# Side-chain replacements in a minibinder designed against dUTP diphosphatase

The starting design is a helical minibinder of 65 residues, and it has no reliably predicted position on its target. That target is dUTP diphosphatase, the enzyme that hydrolyses dUTP to dUMP and pyrophosphate. All structures and outcomes here come from computation, and none has been verified by experiment.

Target sequence: MMKIKVKEIRPGSLPERHGDWVDLKAGLTVKYNKGDFVMIPLGVAMRLPQGYEGHLLPRSSTFKKYGVLLVNGTGIIDNAYAGNGDEWHFPVFATRDGVIRKGERIAQFRAVPVMKSVKFSLVSDLDGPNRGGFGSTGR

Starting binder sequence: SPIAEFLRKASEAERELYSALVELYSQGLGPEEAAREFMRLRKEYKGKGVDMADFIRRVMNALSQ

Predicted structure:
Amino acid sequence: MMKIKVKEIRPGSLPERHGDWVDLKAGLTVKYNKGDFVMIPLGVAMRLPQGYEGHLLPRSSTFKKYGVLLVNGTGIIDNAYAGNGDEWHFPVFATRDGVIRKGERIAQFRAVPVMKSVKFSLVSDLDGPNRGGFGSTGR
Amino acid sequence: SPIAEFLRKASEAERELYSALVELYSQGLGPEEAAREFMRLRKEYKGKGVDMADFIRRVMNALSQ
Repeated sequence: MMKIKVKEIRPGSLPERHGDWVDLKAGLTVKYNKGDFVMIPLGVAMRLPQGYEGHLLPRSSTFKKYGVLLVNGTGIIDNAYAGNGDEWHFPVFATRDGVIRKGERIAQFRAVPVMKSVKFSLVSDLDGPNRGGFGSTGR
Repeated sequence: SPIAEFLRKASEAERELYSALVELYSQGLGPEEAAREFMRLRKEYKGKGVDMADFIRRVMNALSQ
């Protein structure tokens, strides 16, 4: 079982495990207008286990429900972003007017192992057959 | 496809914005850098007569069909 240290920076912001992901909540109510950029605080700071980083995404319902688009696709939370003041944020662009109320589950994350040390070995040939399929429909 | 038809009917500026947004997402930027790029694109394309928020909504609608 993985243990994650959590500091609840804003009351009521503790993460919730739902299925294969952990849901994160809006740390305060945010009203926005079409075209706004908003750094929505998630009300927590967390320390992931050594060798892990956080991958932050919207929930599948987030765009439909709130009309906001995560500006960086997948948010990477570095392992070192783990101090008492390192509050997690959900950076979005608003495609319409709306409101997100404190405590609403707007984002989700997973703790993912960082890549191990890598050494590259330059070769003239890669052994094995081509897989193919690059650029094909459905790929 | 609906998105291909949407883009075929789009203005030159709109097609440029679409390509810029795709490129932005492919770069794996951190949130602060991505936010700066979004704001830059919003300002640039407003000057070319494109409302980025409205355009994104139209793109998302086309993608859902």

Each mutant carries one replacement in the binder and is compared with the template, meaning the best design up to that point. The starting design is the first template.

Mutant 1. A34V, in helix 3 of the binder, is disfavored by the calculation. Valine is bulkier than alanine, and its branch at the β-carbon makes it less comfortable in a helix, which may be the cost here. Neither design can be placed on the target with confidence, so no particular contact can be blamed.

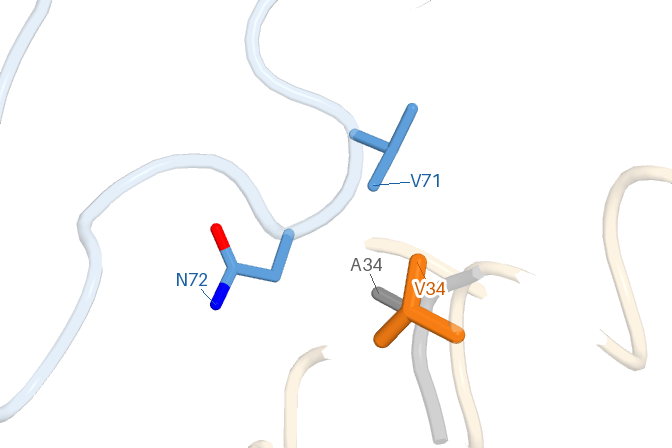
The A34V site near target Val71 and Asn72, with the old side chain in gray, the new one in orange and target residues in blue. Throughout, dashed lines are the polar contacts of just the one model drawn; the discussion ignores those that don't recur across predictions.

Mutant 2. A53V makes the same exchange in helix 4, and the predicted effect is negative. The placement of the binder is uncertain both before and after. The added bulk or the poorer helix propensity of valine could be responsible, and the template keeps Ala53.

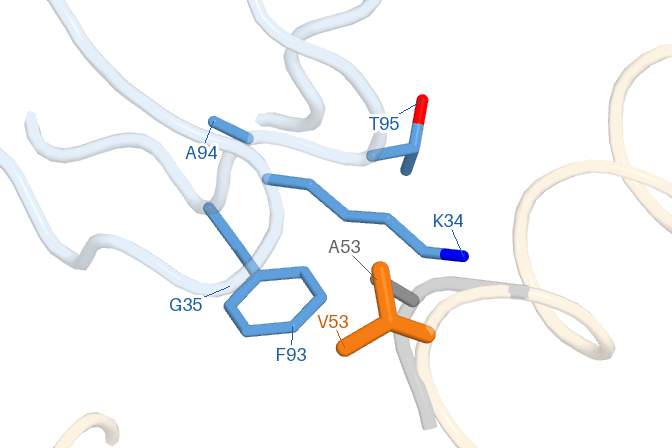
The A53V site with target Lys34, Gly35, Phe93, Ala94 and Thr95.

Mutant 3. A35E, in helix 3, is predicted to be harmful. A methyl group gives way to a longer, negatively charged side chain, which is costly to shield from water unless it finds a polar partner. That explanation is tentative, because the binder still has no dependable orientation on the target.

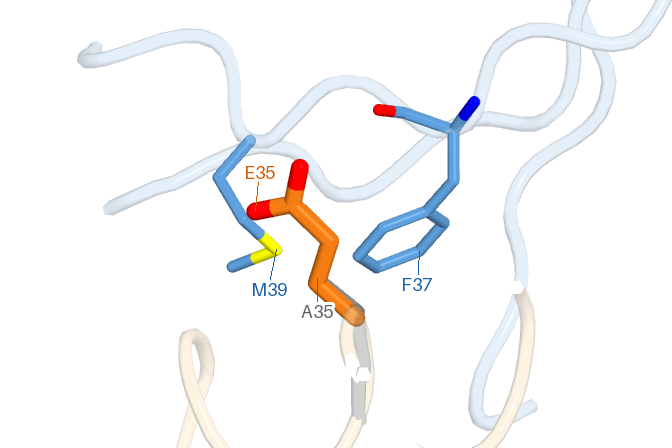
The A35E site with target Phe37 and Met39, with the old binder superimposed on the new pose.

Mutant 4. With Y25F in helix 2, the binder is predicted to bind more weakly. The aromatic ring stays, but the hydroxyl and its capacity for hydrogen bonding are removed. This hints that a polar tip is useful at position 25, although the arrangement of the complex is too uncertain to identify a partner.

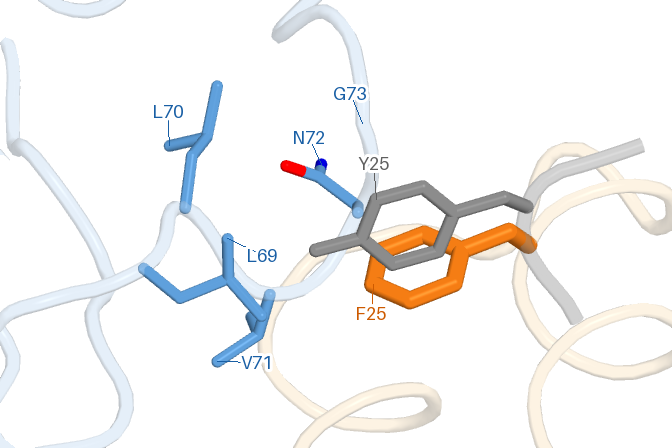
The Y25F site beside the target stretch from Leu69 to Gly73.

Mutant 5. F38Y adds a hydroxyl to a ring in helix 3, and the calculation disfavors it. If the ring lies in nonpolar surroundings, the hydroxyl could be buried without a hydrogen bond. No trustworthy pose is available to confirm this, and Phe38 stays.

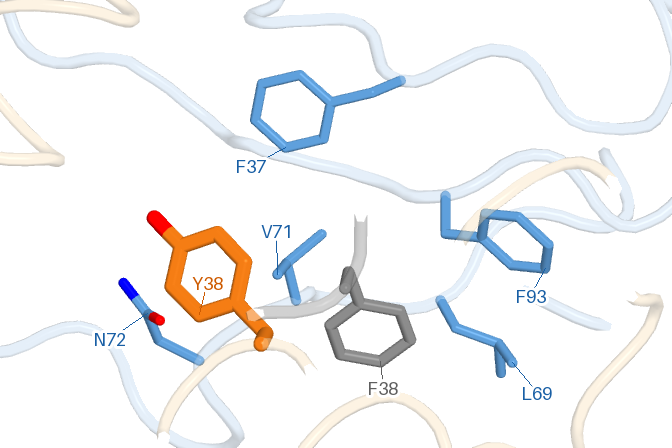
The F38Y site with target Phe37, Leu69, Val71, Asn72 and Phe93.

Mutant 6. For A34I, in helix 3, the predicted effect is negative. The binder's position remains unresolved. Isoleucine is β-branched like valine and larger still, so the results at position 34 together suggest limited room or a preference for the helix-friendly alanine.

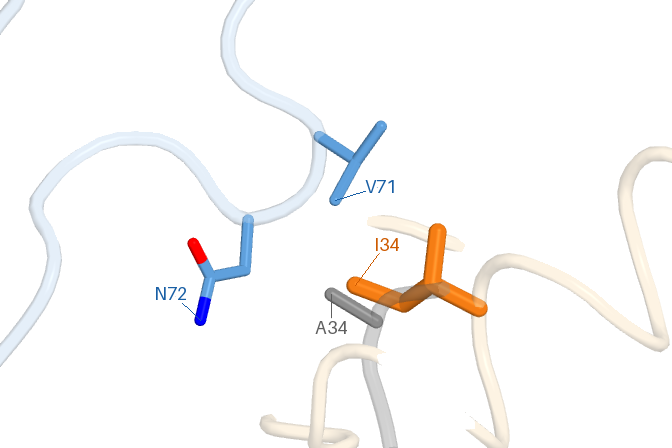
The A34I site with target Val71 and Asn72.

Mutant 7. L29H, in the loop between helices 2 and 3, is predicted to be harmful. An aliphatic side chain becomes a polar imidazole ring, which may weaken hydrophobic packing around the turn. With the complex still poorly defined, the result cannot be traced to the interface.

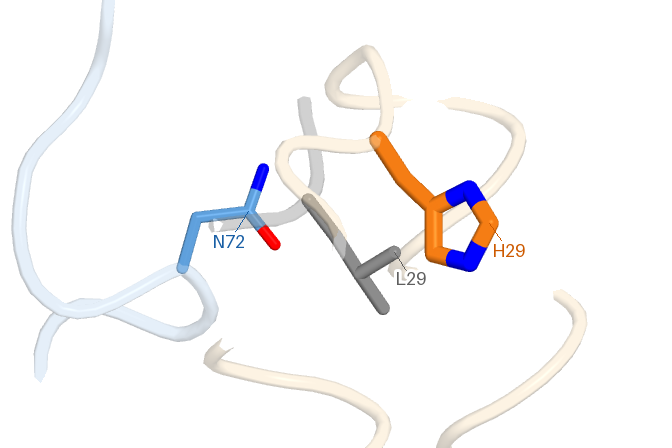
The L29H site with target Asn72.

Mutant 8. L29V, at the same loop position, is predicted to be harmless, with no clear gain. Valine is shorter than leucine but still nonpolar, so the contrast with histidine suggests that hydrophobic character matters more here than length. The pose remains uncertain, and the starting design is still the template.

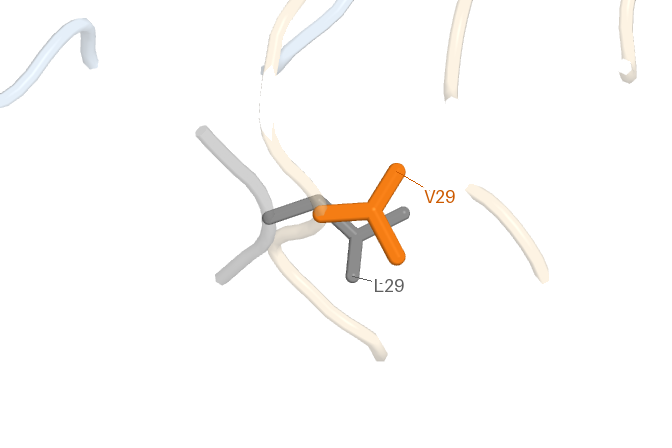
The L29V site, with no target residue near enough to be drawn.

Mutant 9. N61T, in helix 4, is favored by the calculation. The binder now takes a recognizable position on the target, yet Thr61 itself makes no consistent contact with it. The contacts therefore do not explain the gain, which may arise indirectly through the conformation of the helix. This mutant becomes the template.

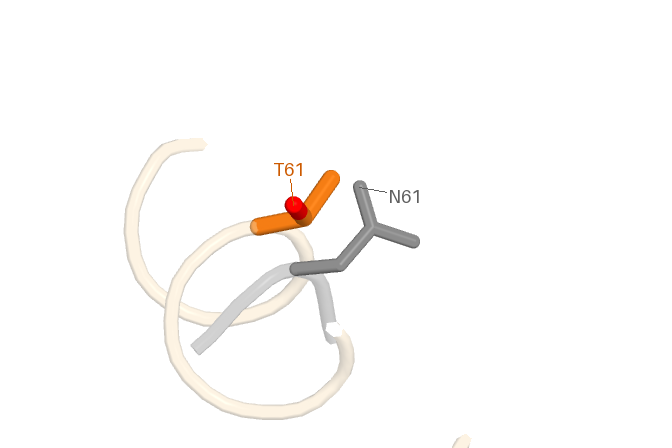
The N61T site, where no target residue lies within drawing distance.

Mutant 10. With A35I in helix 3, the binder is predicted to bind much more tightly. Ala35 rests against target Phe37, while Ile35 keeps that contact and also reaches target Val71. Elsewhere, binder Pro31 comes to lie on target Met39 and binder Phe38 on target Phe37, while binder Arg42 loses its packing against target Gly35.

The larger nonpolar side chain appears to fill out a hydrophobic patch on the target's strands and to help seat helix 3. Such a patch would also account for the poor result with glutamate at this position. The template now carries A35I and N61T.

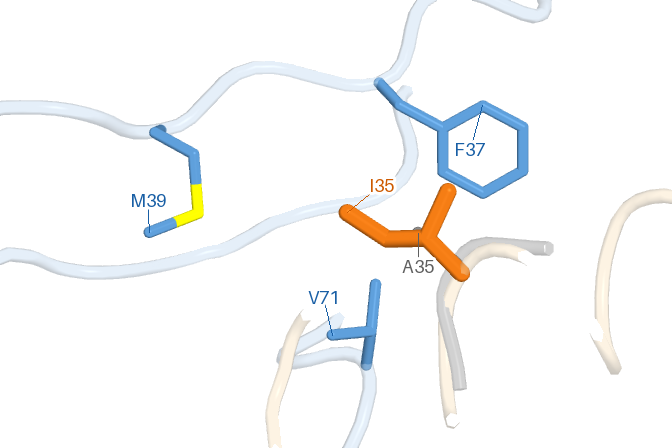
The A35I site with target Phe37, Met39 and Val71.

Mutant 11. A53T, in helix 4, is strongly disfavored by the calculation. Thr53 lies against the same target residues as Ala53, namely Lys34, Phe93 and Thr95, but its neighbors lose contacts. Binder Asp51 gives up its salt bridge to target Lys34, binder Met52 leaves target Phe93, and binder Ile56 leaves target Leu69. A branched side chain in this close-fitting spot probably shifts helix 4, a reading that also fits the earlier valine result.

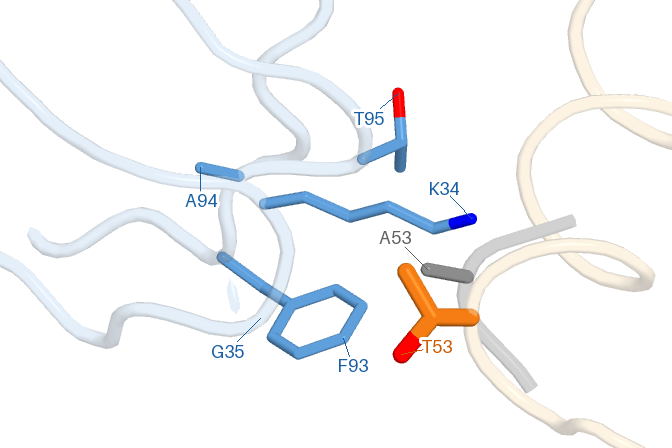
The A53T site with target Lys34, Gly35, Phe93, Ala94 and Thr95.

Mutant 12. For P31M, near the start of helix 3, the predicted effect is strongly negative. Met31 touches target Met39 and Pro91, as the proline does, and binder Arg42 gains a contact with target Phe37. However, binder Ile35 no longer reaches target Val71, and the salt bridge from binder Asp51 to target Lys34 is lost. Proline suits the first turn of a helix, and its compact, rigid ring may set a docking angle that the long, flexible methionine does not hold.

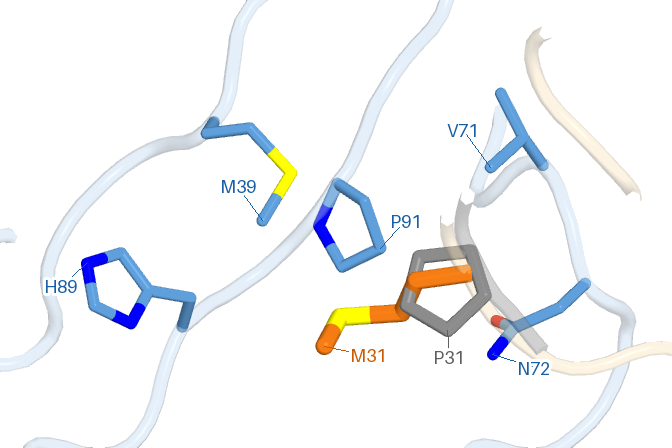
The P31M site with target Met39, Val71, Asn72, His89 and Pro91.

Mutant 13. I56V shortens a side chain in helix 4 by one carbon and is predicted to be very harmful. Ile56 spans target Leu69, Phe93 and Thr95, whereas Val56 falls short of Leu69. Binder Asp51 also loses its salt bridge to target Lys34, and a new contact between binder Tyr25 and target Val71 does not compensate. The full reach of isoleucine seems necessary to fill this largely nonpolar part of the interface.

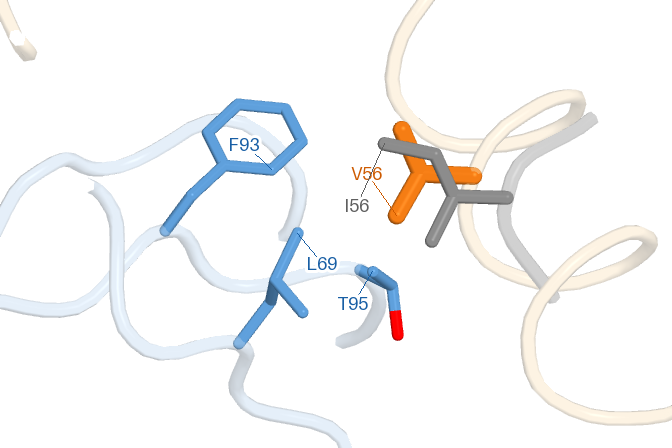
The I56V site with target Leu69, Phe93 and Thr95.

Mutant 14. L29F, in the loop before helix 3, leaves predicted binding about the same. Leu29 forms a backbone hydrogen bond to target Asn72, while Phe29 only grazes that residue, so the bond seems to contribute little. Valine and phenylalanine are both tolerated here and histidine is not, which points to a loose preference for nonpolar side chains. The template keeps Leu29.

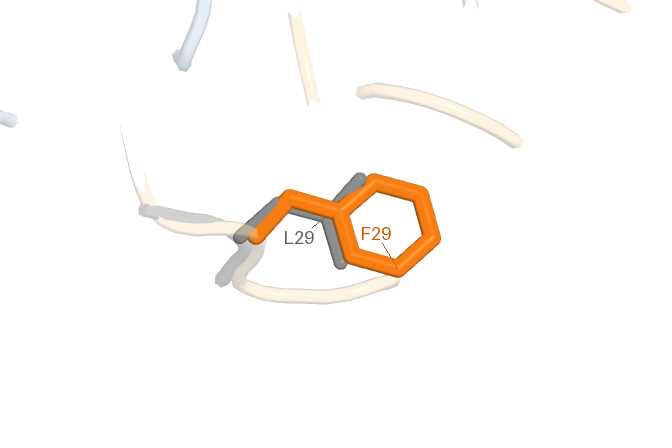
The L29F site, with no target residue close enough to appear.

Mutant 15. Y25R, in helix 2, is strongly favored by the calculation. Like the tyrosine, Arg25 lies against target Leu69 and Gly73 and hydrogen-bonds to the backbone of target Leu70. Because the partners are unchanged, the contacts alone do not explain the size of the gain.

One possibility is that the flexible arginine chain preserves the packing while its charged guanidinium group makes a better donor to the backbone carbonyl. A need for a donor would also fit the loss seen with phenylalanine, which has none in its side chain. Y25R joins A35I and N61T in the template.

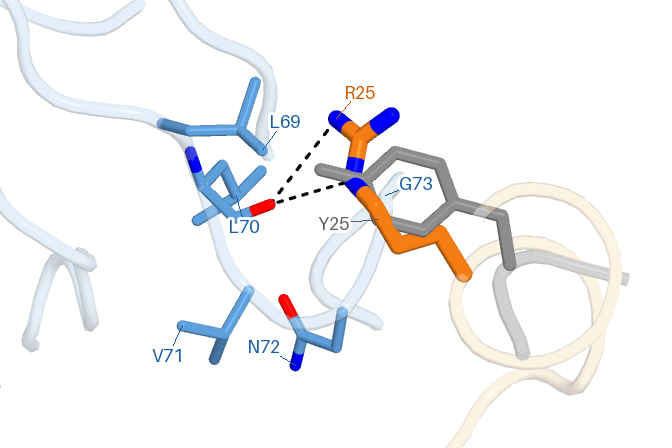
The Y25R site with target Leu69, Leu70, Val71, Asn72 and Gly73.

Mutant 16. With A53P in helix 4, the binder is predicted to bind more weakly. Pro53 retains the contacts of alanine with target Lys34, Phe93 and Thr95. Binder Arg42 gains packing against target Gly35, but binder Ile56 loses touch with target Phe63. As with valine and threonine, a side chain that is bulkier than alanine close to the backbone may alter how helix 4 lies.

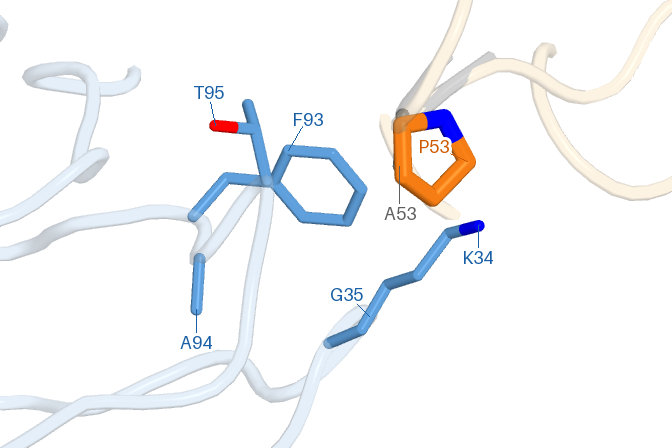
The A53P site with target Lys34, Gly35, Phe93, Ala94 and Thr95.

Mutant 17. R57P, further along helix 4, has a negative predicted effect. Arg57 hydrogen-bonds to target Thr95 and lies against both Thr95 and Arg96, despite sharing the latter's positive charge. Pro57 removes that close approach of like charges and touches target Phe63 and Thr95, but it cannot form the hydrogen bond. Binder Ala53 also loses target Thr95, and binder Ile35 loses target Val71. Proline lacks the backbone NH needed within a helix, so distortion and the lost bond plausibly outweigh any relief of repulsion.

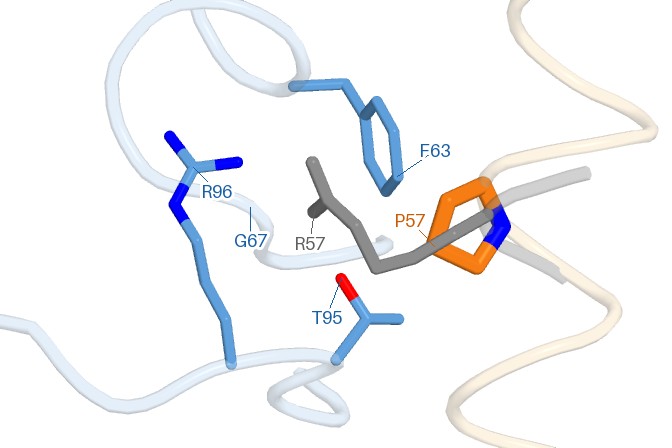
The R57P site with target Phe63, Gly67, Thr95 and Arg96.

The best design overall is mutant 15, which combines Y25R, A35I and N61T. The calculation favors it strongly over the starting design, and its interface is predicted with confidence.

Final binder sequence: SPIAEFLRKASEAERELYSALVELRSQGLGPEEAIREFMRLRKEYKGKGVDMADFIRRVMTALSQ

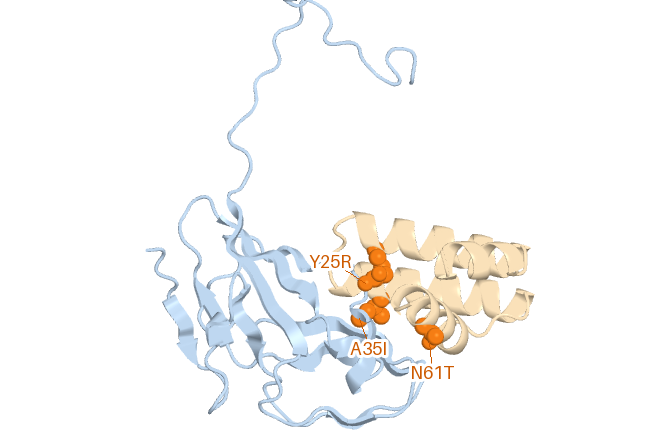
The whole final complex, with the target in pale blue, the binder in pale orange and the side chains that differ from the start as orange spheres.

Against this target, the predictions favor nonpolar side chains from helices 3 and 4 covering a hydrophobic strand surface. Binder Ile35 joins target Phe37 and Val71, and binder Phe38 lies among target Phe37, Leu69, Val71 and Phe93. Binder Ile56 reaches target Phe63, Leu69, Phe93 and Thr95, while binder Pro31 rests on target Met39 and Pro91. Binder Met39, Met52 and Met60 extend the cover to target Phe37, Phe93 and Phe63, respectively, although none of these methionines is varied. Small side chains are preferred at binder positions 34 and 53, where alanine fits against target Val71 and Asn72 and against target Lys34, Phe93 and Thr95, respectively.

Around this core, the predictions favor polar groups with defined partners. Position 25 does best with arginine, which hydrogen-bonds to the backbone of target Leu70, and binder Arg57 bonds to target Thr95. In the final model, binder Arg42 also bonds to the backbone of target Gly35, and the salt bridge to target Lys34 comes from binder Asp54. Position 29 accepts nonpolar residues of several sizes, and threonine is preferred to asparagine at position 61 without any steady contact.

The replacements to avoid, according to the predictions, are added bulk at positions 34 and 53, a negative charge at 35, a hydroxyl on the ring at 38 and a shorter side chain at 56. Removing the donor at 25, placing histidine at 29, exchanging Pro31 for methionine and introducing proline at 57 are also disfavored.